Antibody Fv variants against an archaeal RNA polymerase

The target is DNA-directed RNA polymerase from Candidatus Altarchaeota, possibly a single domain of it: MSDEDLNTNNITIDESGKSVTVRVNPKLYKVHVIMRAADELIDDNHIIINGDPEKSIIVKFISKKDEVTREELLKTAYEFNTLLVAISGKG

The starting Fv, with VH and VL each numbered sequentially: VH: EVQLVQSGAEVKKPGESLKISCKGSGYILTQSFFAWVRQMPGKGLEWMGMIYMRFGNTRYSPSFQGQVTISADKSITTAYLQWSSLKASDTAMYYCARQKEGSARRFDYWGQGTLVTVSS VL: DIVMTQTPLSSPVTLGQPASISCRSSQSLVSILGTTLLSWLQQRPGQPPRLLIYKASNRFSGVPDRFSGSGAGTDFTLKISRVEAEDVGVYYCMQTVEEPYTFGGGTKVEIK

Computed backbone of the complex, before any changes:
Amino acid sequence: MSDEDLNTNNITIDESGKSVTVRVNPKLYKVHVIMRAADELIDDNHIIINGDPEKSIIVKFISKKDEVTREELLKTAYEFNTLLVAISGKG
Amino acid sequence: EVQLVQSGAEVKKPGESLKISCKGSGYILTQSFFAWVRQMPGKGLEWMGMIYMRFGNTRYSPSFQGQVTISADKSITTAYLQWSSLKASDTAMYYCARQKEGSARRFDYWGQGTLVTVSS
Amino acid sequence: DIVMTQTPLSSPVTLGQPASISCRSSQSLVSILGTTLLSWLQQRPGQPPRLLIYKASNRFSGVPDRFSGSGAGTDFTLKISRVEAEDVGVYYCMQTVEEPYTFGGGTKVEIK
């Protein structure tokens, strides 16, 4: 089993410290679920969705705050993962 | 500036196929849904479904699932609405509308509409 | 499906006077994290719909400030503070909280 099979999401904070990226497996969450989850976080973040809808979808959250901590970025990523589960349960 | 330009009016007979188009221009980007909205003569608006231009994934209203096909050509930023066999009840104005990702799901730009008339 | 009910069906108004349009939803239009996903559209005679208000109260770019939206949960109002001739048309509320996205039946604003 690869590390990917044990972890379905991958969280990366970029070198600028202003953004966090979450990699999502589209076999686990449909694209519309990913997009709906990301859209819940629009008030505090600019959102960029890239990647390959057959392999890996990459959701980047760029904080609108002038100063953002690593803890705040990780909280955004965790909240996004929680939203994926919540929205997926509703179909 | 964003513009959605739809294909011209169509007059068809029942049983014929049809494919109408909606071309985006300006600052329209791959991070948009293009939606199709029907307005029957003298009636209100009905959301038929939409396509995400970057990935090509579609969502349909249950009322239209299996009745039409929504598709896109990403290279020219164009969405399509297609019938394999038109009915007289398909006579309506068809609008396309854009929902930009991350925009609180608002439909901010609308095409001029395509009038489809299906009569014997 | 979320049912959107608009009142009145027709609103004849004297130029320069206010107009008020109501929209009720069969379910809350508040997203998981608290965003209200209610829009107001204007359709002038012979024209496509045009976005006026999103998130219940936010005016879209280029929309005159005589248009204002209010409301929460399931009850929403669009107000035109001083109706002008160019405001003649049909106004729709629209929810985008869940698919299928649905519209109100429309309210026709006309000049008396």

All structures and binding outcomes here are computed predictions, and none comes from an experiment.

If VH Q31A goes into the starting design, is the complex with the target predicted to be more or less stable?

Result: About equally stable. Gln31, in CDR-H1, only grazes target Ile48, and alanine makes no lasting contact, so there seems to be little to lose. The starting design remains the current lead.

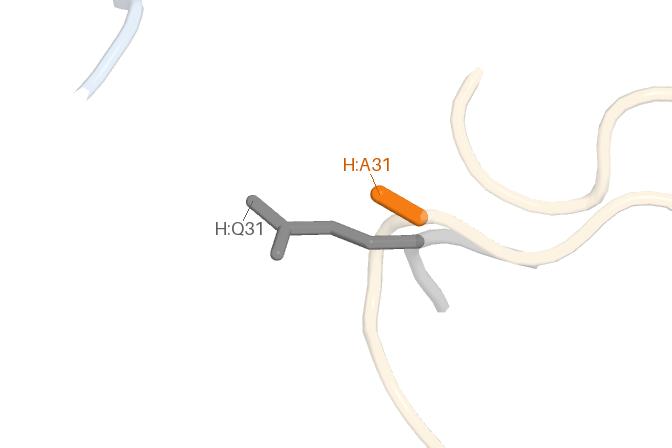
VH Q31A, with the old binder laid onto the new pose, the old side chain gray and the new one orange; target residues, blue in close-ups, are too distant to appear. Here and below, any dashes link polar atoms that lie close in one sampled model; some don't hold up in repeat predictions, and the text doesn't count them.

For VH Y52T/A104S, in which direction does predicted binding move?

Result: Sharply downward. Tyr52 in CDR-H2 rests against target Met35, while Ala104 in CDR-H3 has no steady partner. The variant cannot be placed reliably on the target. Losing the aromatic ring is a plausible cause, but this design cannot separate the two mutations.

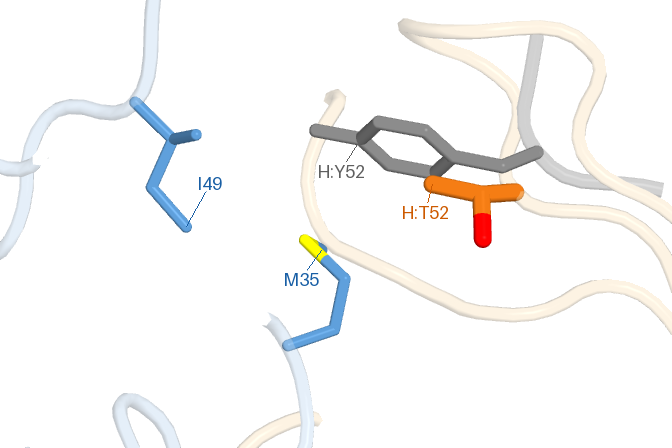
VH Y52T beside target Met35 and Ile49.

Which is expected to bind more tightly, VL I32R or the current lead?

Result: The current lead, by far. Ile32 in CDR-L1 lies against target Leu83 and Ile87, and its backbone hydrogen-bonds to target Glu40. Arginine yields no dependable pose, probably because its charge suits that hydrophobic helix surface poorly.

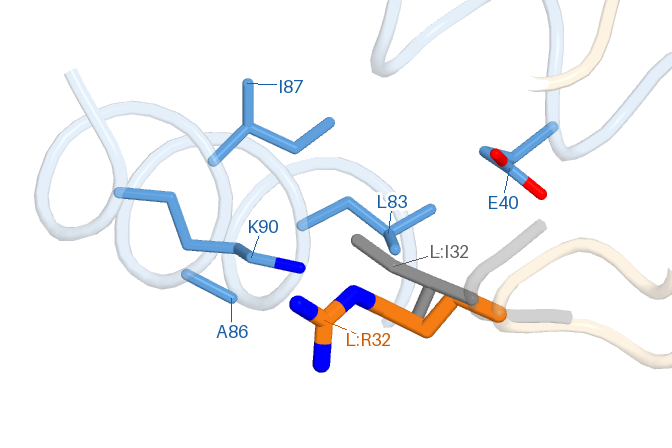
VL I32R with target Glu40, Leu83, Ala86, Ile87 and Lys90.

Does VL L33W make the modelled complex more or less stable?

Result: Much less stable. Leu33 in CDR-L1 fits against target Glu40, Glu79 and Leu83, with a backbone hydrogen bond to Glu40. The variant's binding mode is uncertain. Tryptophan is also hydrophobic, so its bulk may be the problem.

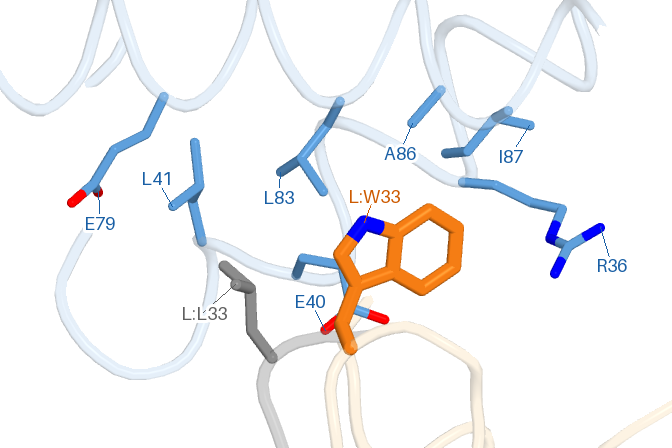
VL L33W among target residues including Glu40, Glu79 and Leu83.

Which way does VH F55Y shift predicted binding?

Result: Steeply downward. Phe55 in CDR-H2 sits among target Val31, Ile49, Pro53 and Ile57, and no trustworthy pose emerges with tyrosine. The only addition is a hydroxyl, which is likely costly to bury among these nonpolar side chains.

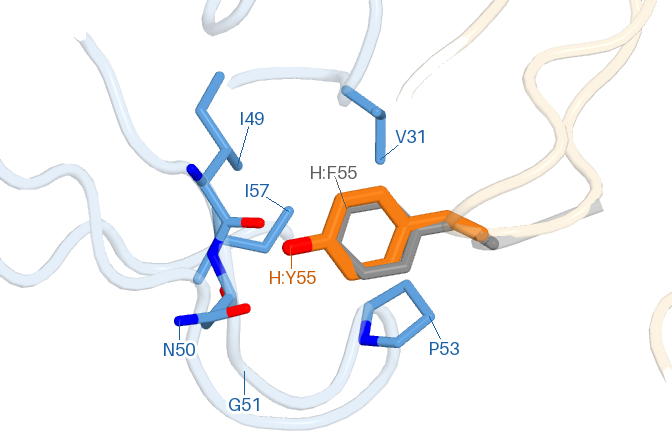
VH F55Y laid onto the earlier design's pose, with target Val31, Ile49, Asn50, Gly51, Pro53 and Ile57.

Between VH Q31R and the current lead, which has the tighter computed binding?

Result: The current lead, by a wide margin. VH Gln31 merely brushes target Ile48, and the variant has no reliable placement, so the contacts do not explain the drop. Since alanine is tolerated, the added length or charge is a likelier cause than the loss of glutamine.

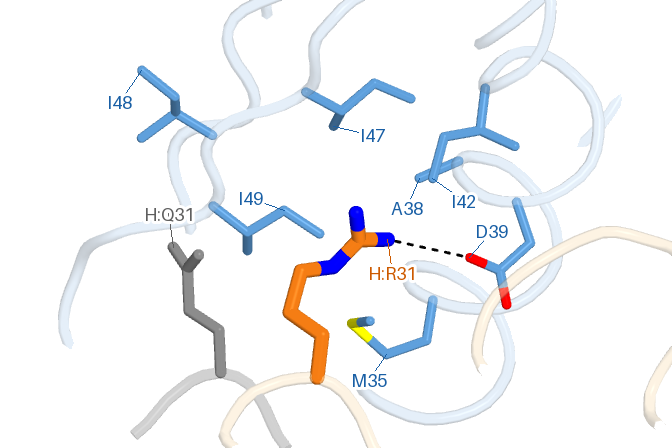
VH Q31R with target residues including Asp39, Ile47, Ile48 and Ile49.

With VH E101R in the binder, is the complex expected to gain or lose stability?

Result: It loses stability. Glu101 in CDR-H3 leans on target Ile49 and forms no salt bridge with the target. The arginine design has no well-defined pose. Reversing the charge still leaves a charged group by a hydrophobic residue, and the longer side chain may be harder to fit.

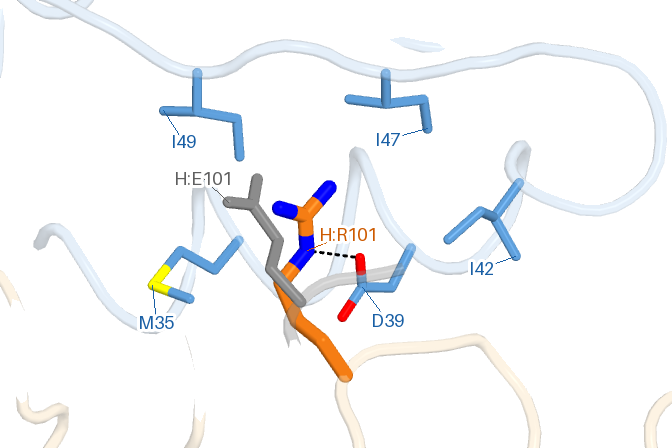
VH E101R with target Met35, Asp39, Ile42, Ile47 and Ile49.

For VH Y52V, what is the direction of any change in predicted binding?

Result: Strongly downward. VH Tyr52 covers target Met35, whereas the valine design cannot be positioned with confidence. This mutation stands alone, and it suggests that a short, branched side chain cannot replace the reach and flat face of a ring.

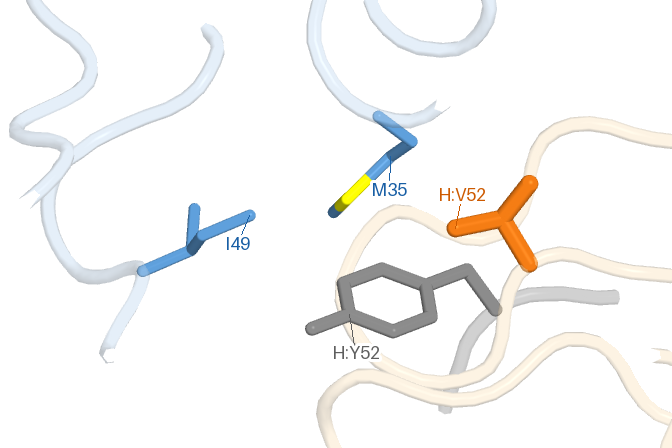
VH Y52V beside target Met35 and Ile49.

Compare VH Y52F/A104S with the current lead: which is predicted to hold the target more tightly?

Result: The current lead, by a long way. Phenylalanine keeps the ring that meets target Met35, and VH Ala104 has no steady contact to lose, yet no convincing pose results. The contacts leave this unexplained, and the cause could be either mutation or their combination.

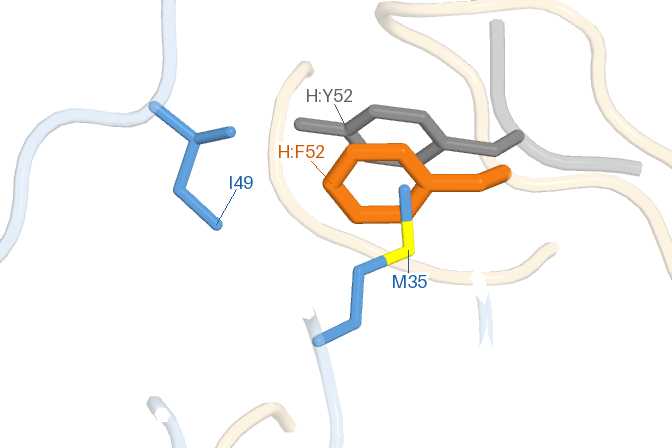
VH Y52F beside target Met35 and Ile49.

If VH R54N/VL S31N goes in, is the computed complex more or less stable?

Result: Far less stable. Arg54 in CDR-H2 hydrogen-bonds to target Asn50 and the backbone of target Ile49, while Ser31 in CDR-L1 hydrogen-bonds to target Glu40. The variant's placement is unresolved. Asparagine may have the wrong reach at either site, though neither mutation can be blamed individually.

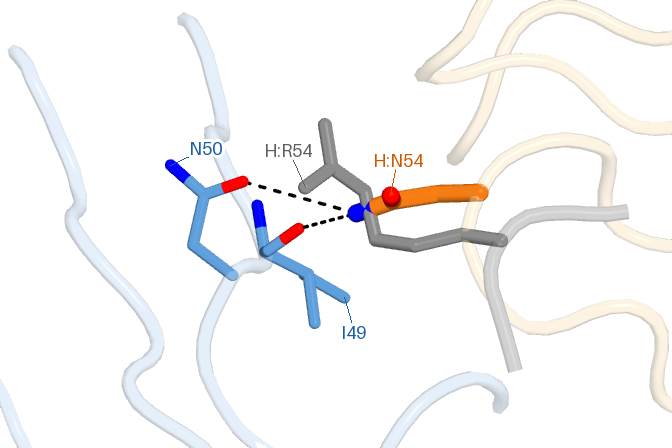
VH R54N near target Ile49 and Asn50.

In which direction does VL G34R take predicted binding?

Result: Downward. Gly34 in CDR-L1 hardly reaches target Glu40, and arginine gives no firm pose, so the contacts say little. The loop may need glycine's small size or backbone freedom.

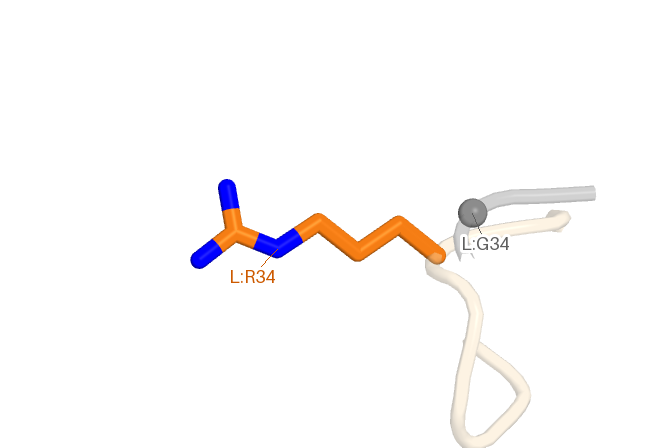
VL G34R, with no target residue near enough to draw.

Which should bind more tightly according to the prediction, VL I32M or the current lead?

Result: Neither; they look equivalent. Methionine keeps the backbone hydrogen bond to target Glu40 and the contacts with target Leu83 and Ile87, and also presses against Glu40. Next door, VL Leu33 trades target Glu79 for Leu41. Another nonpolar side chain apparently serves where arginine does not, but the mutation is not carried forward.

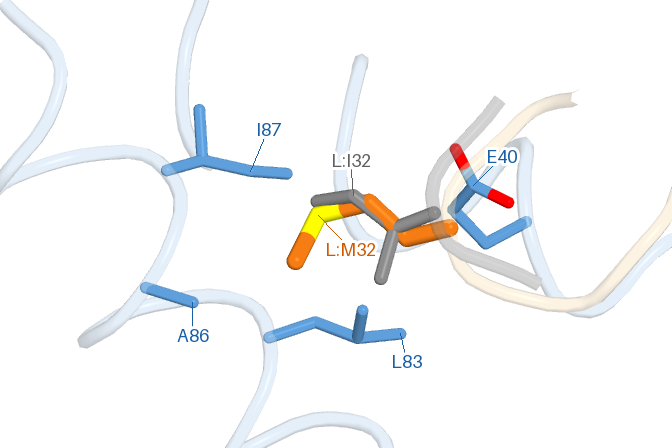
VL I32M with target Glu40, Leu83, Ala86 and Ile87.

Does VH R59T/VL L33Y raise or lower the modelled stability of the complex?

Result: It lowers it greatly. Arg59 in CDR-H2 lies against target His32 and hydrogen-bonds to it, and VL Leu33 contacts target Glu40, Glu79 and Leu83. The variant has no credible pose. Tyrosine may crowd its site, as proposed for tryptophan, but losing the arginine could also matter.

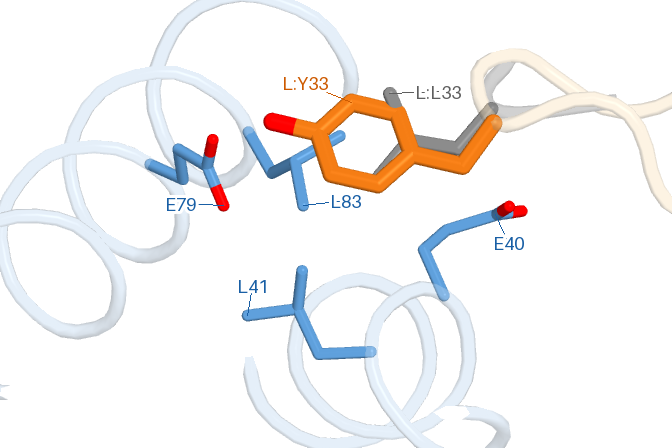
VL L33Y with target Glu40, Leu41, Glu79 and Leu83.

For VH F55L, does predicted binding rise, fall or hold?

Result: It falls a long way. Leucine is nonpolar, yet no secure pose replaces the fit of VH Phe55 against target Val31, Ile49, Pro53 and Ile57. Taken with F55Y, this suggests that the patch needs both the shape of a ring and a nonpolar tip.

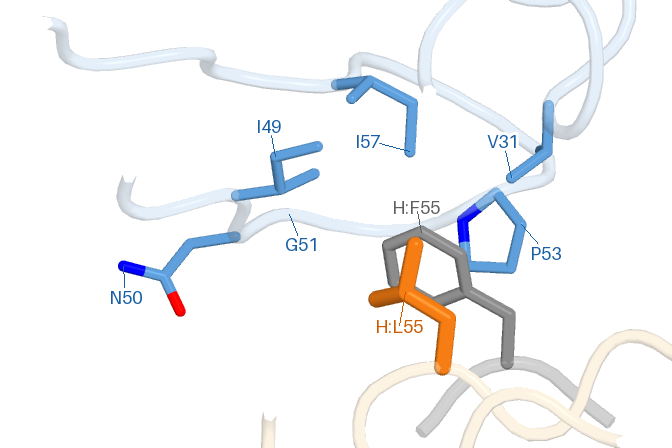
VH F55L with target Val31, Ile49, Asn50, Gly51, Pro53 and Ile57.

Is VH S103I or the current lead expected to be the tighter binder?

Result: The current lead, by a large margin. Ser103 in CDR-H3 only skims target Asp39, and the variant's pose is uncertain, so the contacts give no clear reason. A bulky nonpolar group may fit poorly beside that acidic residue or disturb the loop.

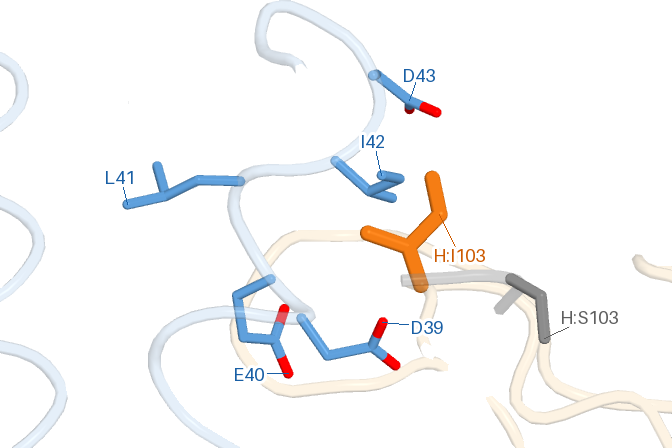
VH S103I laid onto the earlier design's pose, with target Asp39 through Asp43.

If VL T35H goes into the binder, is the predicted complex more or less stable?

Result: More stable. Thr35 in CDR-L1 has only marginal contact with target Asp43. Histidine lies against target Glu40 and Asp43 and hydrogen-bonds to the Glu40 backbone. Its longer, polar side chain seems to close a gap at this acidic surface. This design becomes the current lead.

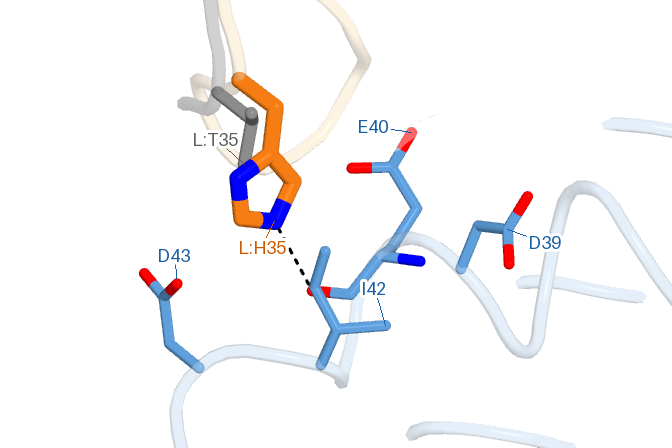
VL T35H with target Asp39, Glu40, Ile42 and Asp43.

When VH E101I is added to the current lead, which way does predicted binding move?

Result: Sharply upward. Glutamate contacts target Ile49, while isoleucine reaches both Ile47 and Ile49 on the target strand. A nonpolar side chain probably suits this surface better than either glutamate or arginine.

Other contacts shift too. VH Gln31 now meets target Ile48 and hydrogen-bonds to target Asn50 and the Ile49 backbone. VH Arg54 gives up its bond to that backbone, and VH Asn57 leaves target Val31. The current lead now carries VL T35H and VH E101I.

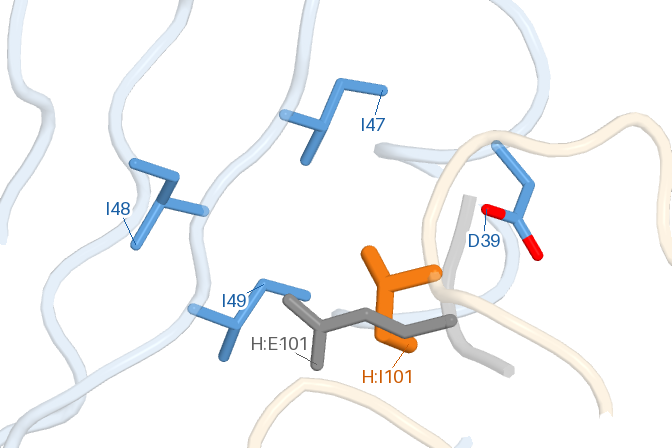
VH E101I with target Asp39, Ile47, Ile48 and Ile49.

Compare VH Y52F/VL V97L with the current lead: which is predicted to bind more tightly?

Result: The variant, and both mutations are kept. In the current lead, VH Tyr52 touches target Met35 and hydrogen-bonds to the backbone of target Ile49. Phenylalanine loses that bond but rests against both residues. VH Gln31 also gains packing with target Ile49, and VH Ile101 with target Met35. Neither valine nor leucine at position 97 in CDR-L3 makes steady target contact.

A snugger hydrophobic cluster is plausible, but neither mutation is tested alone. The contrast with Y52F/A104S could reflect the partner mutation or the changed background.

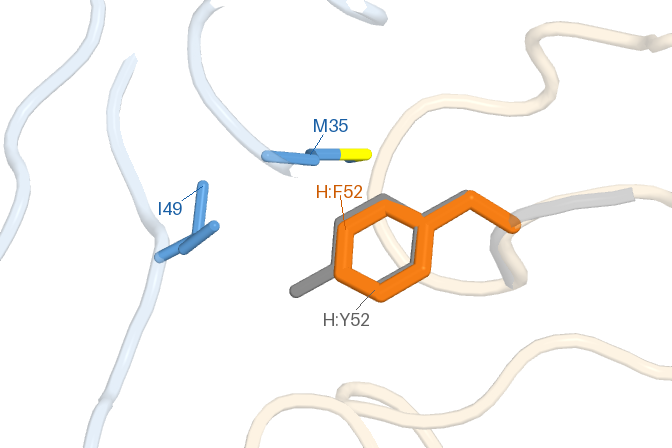
VH Y52F with target Met35 and Ile49.

The best design overall carries VH Y52F/E101I and VL T35H/V97L. Its interface is modelled with confidence, and its predicted binding is far better than that of the starting design. Its sequence is: VH: EVQLVQSGAEVKKPGESLKISCKGSGYILTQSFFAWVRQMPGKGLEWMGMIFMRFGNTRYSPSFQGQVTISADKSITTAYLQWSSLKASDTAMYYCARQKIGSARRFDYWGQGTLVTVSS VL: DIVMTQTPLSSPVTLGQPASISCRSSQSLVSILGHTLLSWLQQRPGQPPRLLIYKASNRFSGVPDRFSGSGAGTDFTLKISRVEAEDVGVYYCMQTLEEPYTFGGGTKVEIK

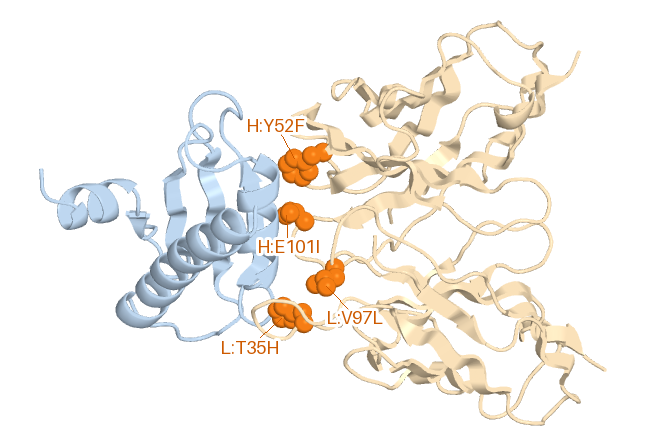
The whole final complex, with the target pale blue, the binder pale orange and side chains that differ from the start as orange spheres.

The predictions favor a binder that covers the target's hydrophobic surface around Met35 and Ile49 with nonpolar VH side chains: Phe33, Phe52, Phe55 and Ile101. Position 55 prefers phenylalanine to tyrosine or leucine, position 52 appears to need a ring, and position 101 does best with isoleucine among the residues tried. Around them, VH Gln31 and Arg54 hydrogen-bond to target Asn50, and VH Arg59 rests on target His32.

The target's acidic stretch is met by polar partners. Target Asp39 pairs with VH Arg105 and the VH Gly102 backbone, target Glu40 with VL Ser31, VL His35 and the CDR-L1 backbone, and target Asp43 with VL Lys55. Beside it, target Leu83 and Ile87 favor medium-sized nonpolar side chains, namely isoleucine or methionine at VL 32 and leucine at VL 33.

The predictions disfavor arginine at VH 31, VH 101, VL 32 and VL 34, short branched residues at VH 52, isoleucine at VH 103, and tryptophan, and possibly tyrosine, at VL 33.